Mutations in a nanobody against a Bacteroidota nucleotidyltransferase domain-containing protein

The target was a nucleotidyltransferase domain-containing protein from Bacteroidota, possibly a single domain of it, with this sequence: MLIRPKDREKLIELISANIPEPVEVWAYGSRVNGAAHEASDIDLVIRSKDLRPVDWKAFTTLQQQIKDSNIPVLVDIKDWALLPATFHTEIKKQYEVFFSTLHPSPTEISRTGNIR

The starting binder was a nanobody, numbered here sequentially along its chain: QVQLVETGGGLVQTGGSLRLSCKASGRLFRLLHFGWFRQAPGKERDFVAKIDNGGVITTYADSVKGRFTISRDNASNMVYLLMNNLKPEDTAVYYCAAVFYVPPDSTGASNFYYWGQGTQVTVSS

Predicted starting complex, target first:
Amino acid sequence: MLIRPKDREKLIELISANIPEPVEVWAYGSRVNGAAHEASDIDLVIRSKDLRPVDWKAFTTLQQQIKDSNIPVLVDIKDWALLPATFHTEIKKQYEVFFSTLHPSPTEISRTGNIR
Amino acid sequence: QVQLVETGGGLVQTGGSLRLSCKASGRLFRLLHFGWFRQAPGKERDFVAKIDNGGVITTYADSVKGRFTISRDNASNMVYLLMNNLKPEDTAVYYCAAVFYVPPDSTGASNFYYWGQGTQVTVSS
């Protein structure tokens, strides 16, 4: 995916700070399919573990914080649960996992019996 | 900004052990997948091991499986590579690498975005 490292880090920081539940964030659109240029939009979608809508106040706050950031292009972030099925089908044709918090927190005390 | 610094390399005899360390800067450590790669003189950079951001899924190159162990410590922002039963063919510069996501079955260096400067490991006969 074509993106400046500092913009990627800022987006991940903002998303993880505002959305406390486990999610997987996908990137799609021109920055994933090779059609992007430096001014192209960044298209993201948040997918909660249960594919339910994330808290709308948290999502709205996140959108505002992204808008207030120094990222020089439009970042279009959507909630997967609020998209029609046809949109899901189109995104699944070509996407990249932007980041994920779907696994157990590393601070939880648990046996990691599948290490190796 | 994410920065990686390796330490712990050195000269060791065949059959010996070393532990490499990778210090990662920043608040995003817990979201990163980490890998170790190595490059011998005149060779391409080869996959050694990787660990997911939860510390649950580990993957090893066949050549090191059973001898090397990757681990992470979120409290100290450290990633480790414990290398036991070292062989002359393990001689290389070892690099710590990171990315925000890599599938479990993807082991190529092109899957990783952040890289350390490397640490030399030399295994003498």
């Amino acid at each position: 995916m074509l993106i400046r490292p500092k913009d990627r880090e800022k987006l991940i920081e903002l998303i993880s700070a505002n959305i406390p539940e486990p999610v997987e964030v996908w990137a799609y659109g021109s920055r994933v399919n090779g059609a992007a240029h430096e001014a192209s939009d960044i298209d993201l979608v948040i997918r909660s573990k249960d594919l339910r809508p994330v808290d709308w106040k948290a999502f709205t706050t996140l959108q505002q914080q992204i808008k207030d950031s120094n990222i020089p292009v439009l970042v279009d972030i959507k909630d997967w649960a609020l998209l029609p099925a046809t949109f899901h089908t189109e995104i699944k044709k070509q996407y990249e996992v932007f980041f994920s918090t779907l696994h157990p927190s590393p601070t939880e005390i648990s046996r990691t019996g599948n290490i190796r | 900004q994410v920065q990686l610094v390796e330490t712990g390399g050195g000269l060791v005899q065949t059959g010996g052990s070393l532990r490499l360390s990778c210090k990662a800067s920043g608040r995003l450590f817990r979201l990163l997948h980490f890998g170790w790669f190595r490059q011998a003189p005149g060779k391409e950079r080869d996959f050694v091991a990787k660990i997911d951001n939860g510390g649950v899924i580990t993957t090893y190159a066949d050549s090191v499986k059973g001898r090397f162990t990757i681990s992470r410590d979120n409290a100290s922002n450290m990633v480790y590579l414990l290398m036991n039963n070292l062989k002359p063919e393990d001689t290389a510069v070892y690099y710590c690498a990171a990315v925000f996501y890599v599938p479990p079955d993807s082991t190529g260096a092109s899957n990783f975005y952040y890289w350390g400067q490397g640490t030399q490991v030399t295994v003498s006969s």

All structures and outcomes described here were predicted by computation, and none was measured in an experiment.

Candidate 1. The binder received isoleucine in place of Val56, a CDR2 residue that had no consistent contact with the target. The model output for this mutation was essentially unaltered binding, so the starting design was kept. Ile56 lay against the target's His103, and the binder shifted on the target. The extra methylene group probably helped the side chain reach the histidine ring, but that contact brought no net gain.

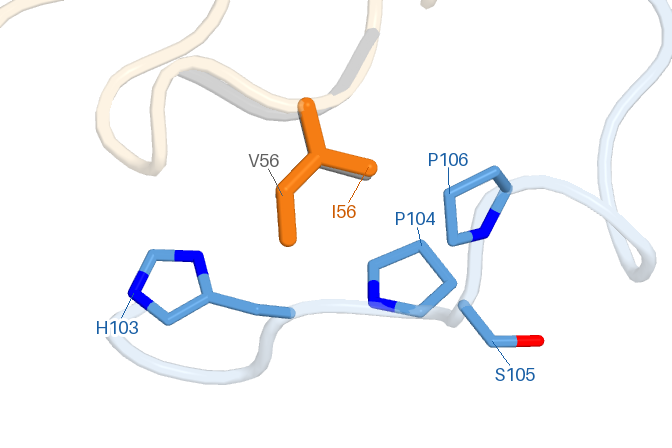
Isoleucine (orange, the new side chain) in place of the binder's Val56 (gray, the old one), with target residues His103 to Pro106 in blue. Only one of the repeated predictions is pictured each time, with dashes for its possible hydrogen bonds; only those that persist from model to model count as bonds in the text.

Candidate 2. Two binder mutations were combined: tyrosine in place of Arg30 in CDR1, and histidine in place of Tyr101 in CDR3. Arg30 had made no lasting contact, while Tyr101 had rested on Val97 in a target strand. Upon these mutations, the complex was predicted to form far less readily, and both were dropped. The model could no longer place the binder reliably. Histidine is smaller and more polar than tyrosine and may have covered the valine poorly, although the change at position 30 could also have been responsible.

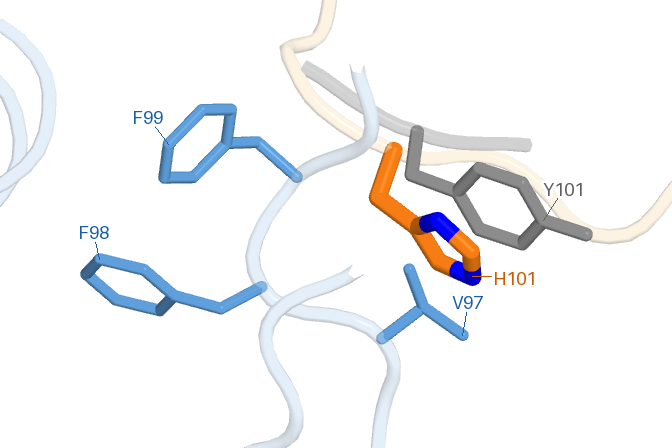
Histidine in place of the binder's Tyr101, with the target's Val97, Phe98 and Phe99.

Candidate 3. The binder took isoleucine in place of Thr58 in CDR2 and tryptophan in place of Phe100 in CDR3. Thr58 had no regular partner on the target, whereas Phe100 had lain against Arg8, Glu9 and Ile12 of a target helix. Carrying both mutations, the binder was improved in predicted binding and became the best design so far. Trp100 kept the same helix partners, Ile58 made no consistent contact, and the binder's Leu28 lost its contact with the target's Glu9 while keeping Glu13. The broader indole ring may have better covered Ile12 and the aliphatic parts of the charged side chains, but neither mutation was tried alone, so the gain could not be assigned.

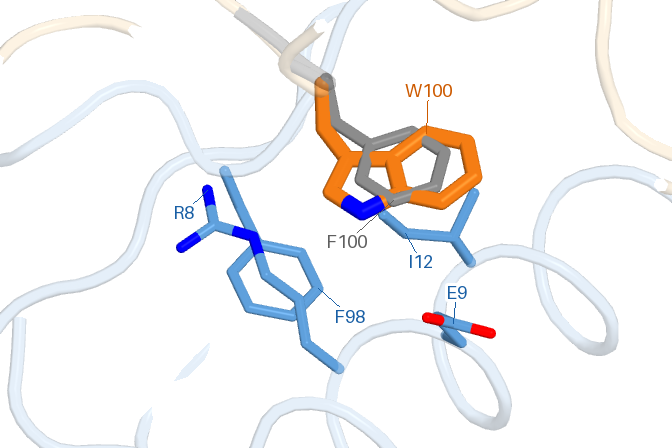
Tryptophan in place of the binder's Phe100, with the target's Arg8, Glu9, Ile12 and Phe98.

Candidate 4. Tyrosine was introduced in place of both Leu31 in CDR1 and Asn53 in CDR2. Leu31 had only grazed the target's Ile12, Ser16 and Thr101, and Asn53 had formed a hydrogen bond to the backbone of the target's Ser100. The model output was severely impaired binding, and the pair was discarded. No dependable arrangement of the complex emerged. A tyrosine could hardly reproduce the short reach of the asparagine amide, and either new ring may have crowded the interface; their effects were not separated.

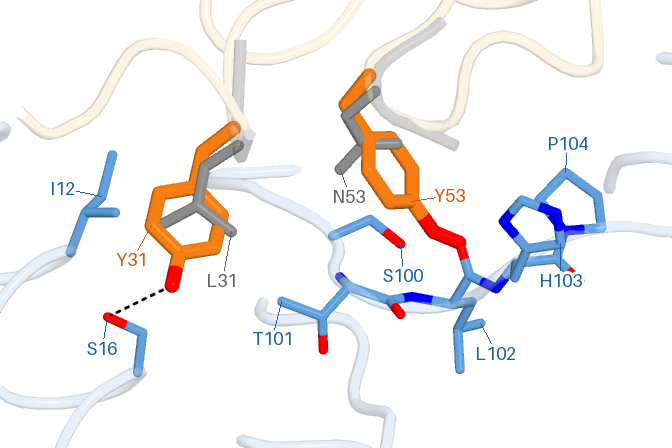
Tyrosines in place of the binder's Leu31 and Asn53, with the target's Ile12, Ser16 and Ser100 to Pro104.

Candidate 5. The mutation was asparagine in place of Leu28, the CDR1 residue that sat against Glu13 on the target helix. With this change, the complex was predicted to form much less readily than with the best design so far, and leucine was retained. The binder's position became uncertain. Asparagine is close to leucine in shape but polar, which suggested that the site depended on nonpolar contact with the carbon chain of the glutamate, or that leucine helped hold CDR1 in shape.

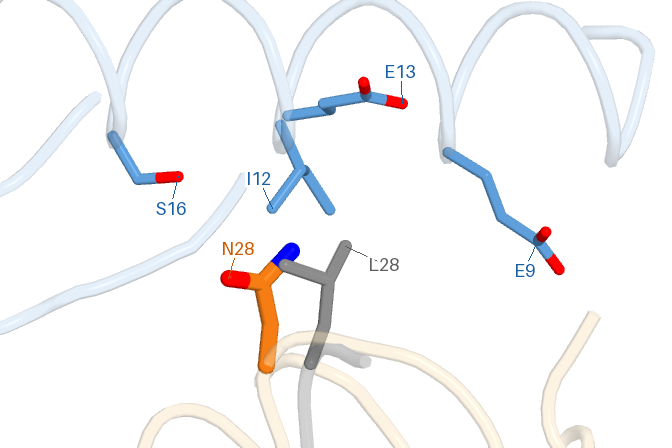
Asparagine in place of the binder's Leu28, with the target's Glu9, Ile12, Glu13 and Ser16.

Candidate 6. The same binder position received lysine in place of Leu28, putting a positive charge where leucine had touched the target's Glu13. Carrying this mutation, the binder was greatly impaired in predicted binding, and it was set aside. Again the model found no trustworthy placement. A nearby glutamate was evidently not enough to make lysine useful, perhaps because the binder's Arg27 already paired with it. Together with the asparagine result, this pointed to a need for a hydrophobic side chain at position 28.

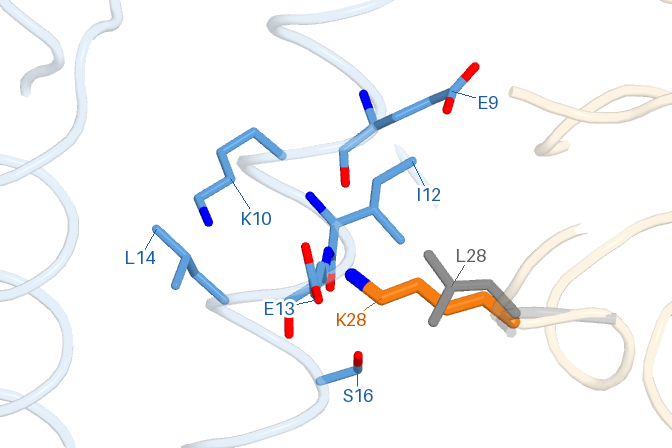
Lysine in place of the binder's Leu28, with target helix residues including Glu9, Ile12, Glu13 and Ser16.

Candidate 7. The binder had leucine in place of Tyr101, the CDR3 residue lying on the target's Val97. The model output for this single mutation was a large loss of binding, so tyrosine stayed. The complex could not be modelled with confidence. Leucine would ordinarily suit a valine partner, so hydrophobicity alone seemed insufficient here. The length, flat ring or hydroxyl of tyrosine probably mattered, a reading also consistent with the histidine in candidate 2.

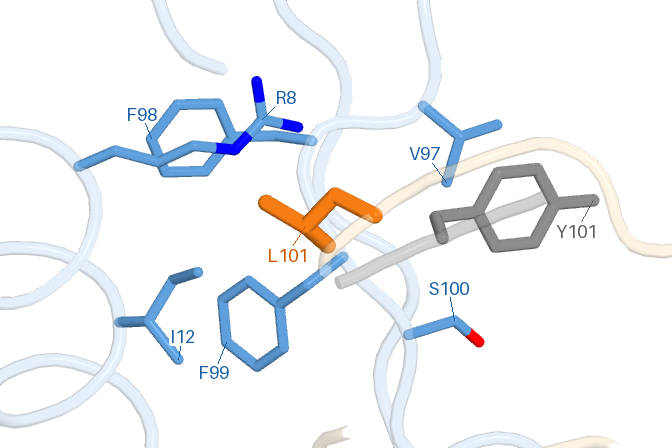
Leucine in place of the binder's Tyr101, with the target's Arg8, Ile12 and Val97 to Ser100.

Candidate 8. Aspartate was introduced in place of Tyr113, a binder CDR3 residue that had leaned on the target's Pro5. Upon this mutation, the complex was predicted to form more readily, and the candidate became the best design so far. Asp113 had no consistent target contact, while the binder's Tyr101 gained one with the target's Ser100. Removing a bulky ring may have let CDR3 settle closer to the target strand, though the contacts did not establish this. The contact with Pro5 was, in any case, dispensable.

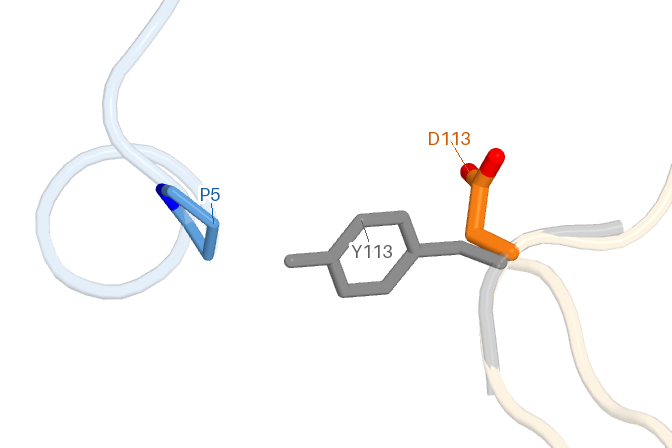
Aspartate in place of the binder's Tyr113, with the target's Pro5.

Candidate 9. The binder received methionine in place of Trp100, whose ring had covered the target's Arg8, Glu9 and Ile12. Carrying methionine, it fell far below the best design so far in predicted binding, and tryptophan was kept. No reliable binding position was found. Both phenylalanine and tryptophan had been accommodated here, so the helix surface probably called for a broad, rigid aromatic face that a slender, flexible side chain could not supply.

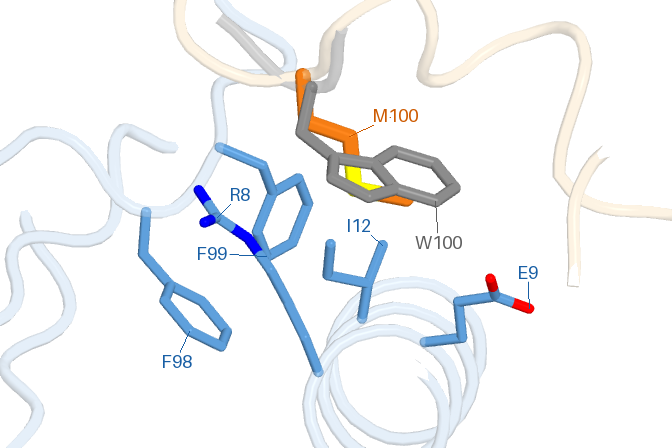
Methionine in place of the binder's Trp100, with the target's Arg8, Glu9, Ile12, Phe98 and Phe99.

Candidate 10. The mutation was tyrosine in place of the binder's Pro104, a CDR3 residue without any persistent target contact. The model output was improved binding, and the mutation was carried forward. Tyr104 nestled against the target's own Pro104 and its Ile109, and the binder's Asn53 regained a hydrogen bond to the target's His103 that had been present in the starting design. Aromatic rings pack well against proline and branched aliphatic side chains, so the gain likely came from reaching an unused nonpolar patch on the target's C-terminal segment. Removing proline also freed a backbone NH and may have relaxed the binder's loop.

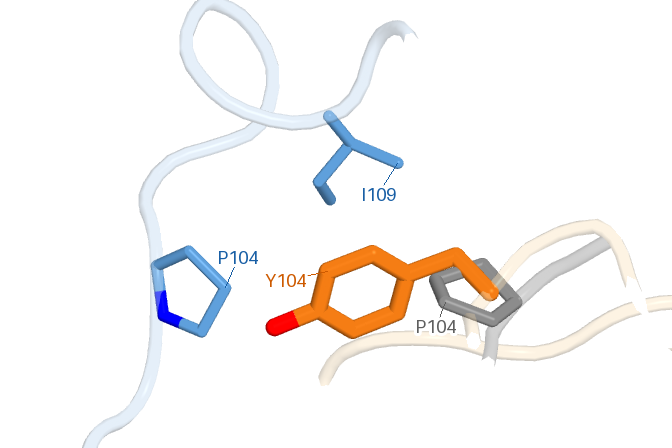
Tyrosine in place of the binder's Pro104, with the target's Pro104 and Ile109.

Candidate 11. Next along CDR3, the binder took asparagine in place of Asp105, which had not engaged the target in any steady way. Upon this mutation, the complex was predicted to form more readily, making this the best design so far. Asn105 formed a hydrogen bond to the backbone of the target's Arg111 and lay against Thr112 and Gly113. The binder's Tyr104 gained a backbone-to-backbone hydrogen bond with that glycine, while the bond from the binder's Asn53 to the target's His103 disappeared. Unlike a carboxylate, an amide can donate a hydrogen bond to a backbone carbonyl and is less costly to bury, which plausibly let the two loops draw together.

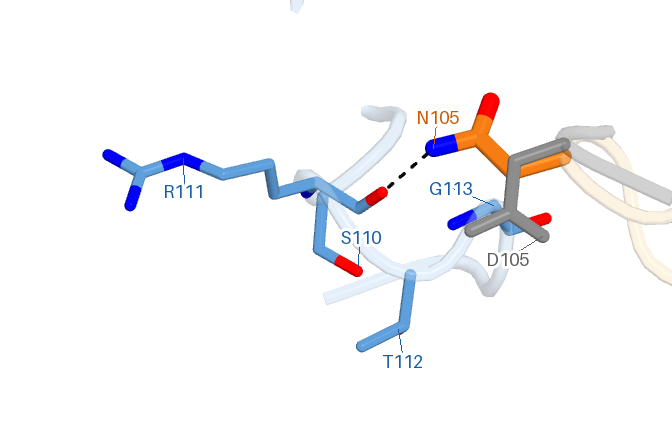
Asparagine in place of the binder's Asp105, with the target's Ser110, Arg111, Thr112 and Gly113.

Candidate 12. Two CDR3 mutations were made, valine in place of Tyr101 and phenylalanine in place of Tyr104. By this stage, Tyr101 touched the target's Val97 and formed a hydrogen bond to its Asn114. Tyr104 lay against the target's Pro104, Ile109 and Gly113, with the backbone bond to the glycine. Carrying both mutations, the binder was severely impaired in predicted binding, and neither was adopted. Its placement on the target was unresolved. Valine was the likelier cause, since leucine alone had been very damaging at position 101, whereas phenylalanine preserved the ring at 104. Whether Tyr104 needed its hydroxyl remained open.

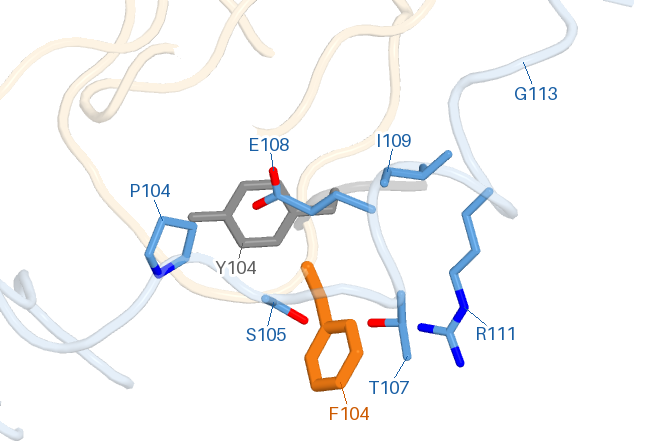
Phenylalanine in place of the binder's Tyr104, with target residues including Pro104, Ile109, Arg111 and Gly113.

Candidate 13. The binder received histidine in place of Leu28 and arginine in place of Trp100. Both old residues had faced the target helix, Leu28 at Glu13 and Trp100 at Arg8, Glu9 and Ile12. The model output was greatly impaired binding, and the best design so far stood. The model did not settle on a credible complex. Arginine might have paired with Glu9, but it would also have brought positive charge near Arg8 and removed the aromatic face, while histidine made position 28 more polar. Earlier single mutations had shown both positions to be sensitive, so either change could have sufficed.

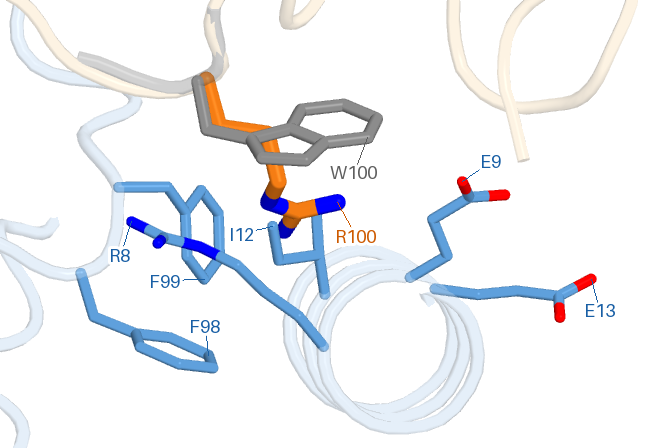
Arginine in place of the binder's Trp100, with target residues including Arg8, Glu9, Ile12 and Glu13.

Candidate 14. The binder mutations were lysine in place of Arg27 in CDR1 and aspartate in place of Gly54 in CDR2. Arg27 had formed a salt bridge with the target's Glu13, and Gly54 had only brushed the target's His103. Upon these mutations, the complex was predicted to form far less readily, and both were left out. There was no dependable structure from which to read contacts. Lysine kept the charge but lacked the reach and forked hydrogen bonding of arginine, while aspartate added bulk and charge where glycine may have allowed a tight turn. The result did not distinguish these explanations.

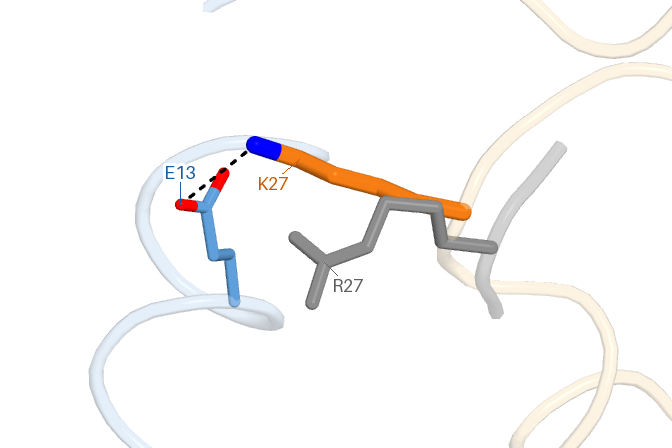
Lysine in place of the binder's Arg27, with the target's Glu13.

Candidate 15. The binder had proline in place of Val56, the CDR2 residue that now lightly touched the target's Pro104 and Pro106. Carrying this mutation, it was impaired in predicted binding relative to the best design so far, and valine remained. Pro56 made no consistent contact, and the binder shifted. Its Tyr104 picked up the target's Thr112 but lost the backbone bond to Gly113. The binder's Ile57 also came away from the target's Pro106, and its Tyr101 lost the hydrogen bond to the target's Asn114. Since isoleucine had been tolerated here in the starting design, the likely problem was proline's constraint on the CDR2 backbone, with effects spreading across the interface.

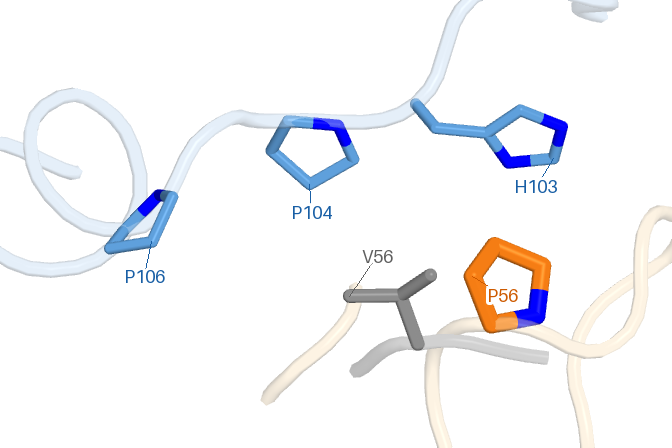
Proline in place of the binder's Val56, with the target's His103, Pro104 and Pro106.

The best design overall was candidate 11, which differed from the start by Ile58, Trp100, Tyr104, Asn105 and Asp113. It was predicted to bind far better than the starting nanobody, and its interface was modelled with confidence. Its sequence was: QVQLVETGGGLVQTGGSLRLSCKASGRLFRLLHFGWFRQAPGKERDFVAKIDNGGVIITYADSVKGRFTISRDNASNMVYLLMNNLKPEDTAVYYCAAVWYVPYNSTGASNFDYWGQGTQVTVSS

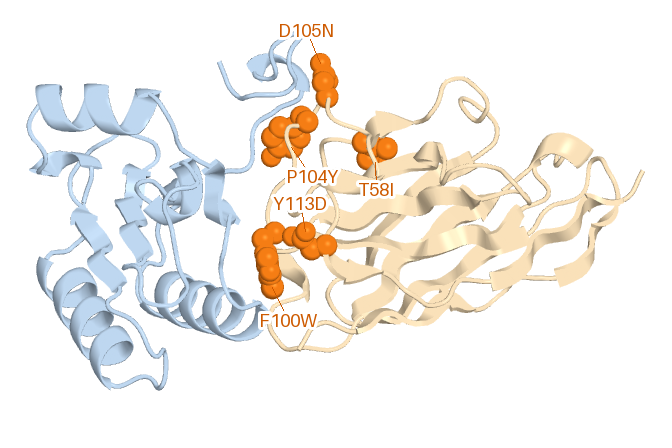
The whole final complex, with the target in pale blue, the binder in pale orange and the side chains that differ from the start as orange spheres.

The predictions favored a binder that engaged three parts of this target. On the helix bearing Arg8, Glu9, Ile12 and Glu13, they favored an aromatic ring at binder position 100, hydrophobic leucine at 28, and keeping Arg27 paired with Glu13. The binder's Tyr114 and the backbone of its Gln1 added hydrogen bonds to Glu9, though neither position was varied. At the target strand, they favored tyrosine at binder position 101, resting on Val97 and reaching Asn114 in the nearby loop, with the binder's Asn53 bonded to the backbone of Ser100. Along the target's C-terminal segment, they favored a tyrosine at binder position 104 against Pro104 and Ile109, and a neutral amide at 105 to meet the backbone of Arg111, while the binder's Ile57 rested on Pro106. Contact with the target's Pro5 was unnecessary, and aspartate was preferred to tyrosine at binder position 113.

In the binder, the predictions argued against polar or charged residues at 28, nonaromatic residues at 100, replacing Tyr101, and proline at 56. The mutations at 27, 30, 31, 53 and 54 fared badly only as members of pairs, so they warranted caution rather than individual verdicts. Overall, the predictions favored preserving the side chains that anchored the helix and strand while using idle CDR3 positions to reach the target's C-terminal segment.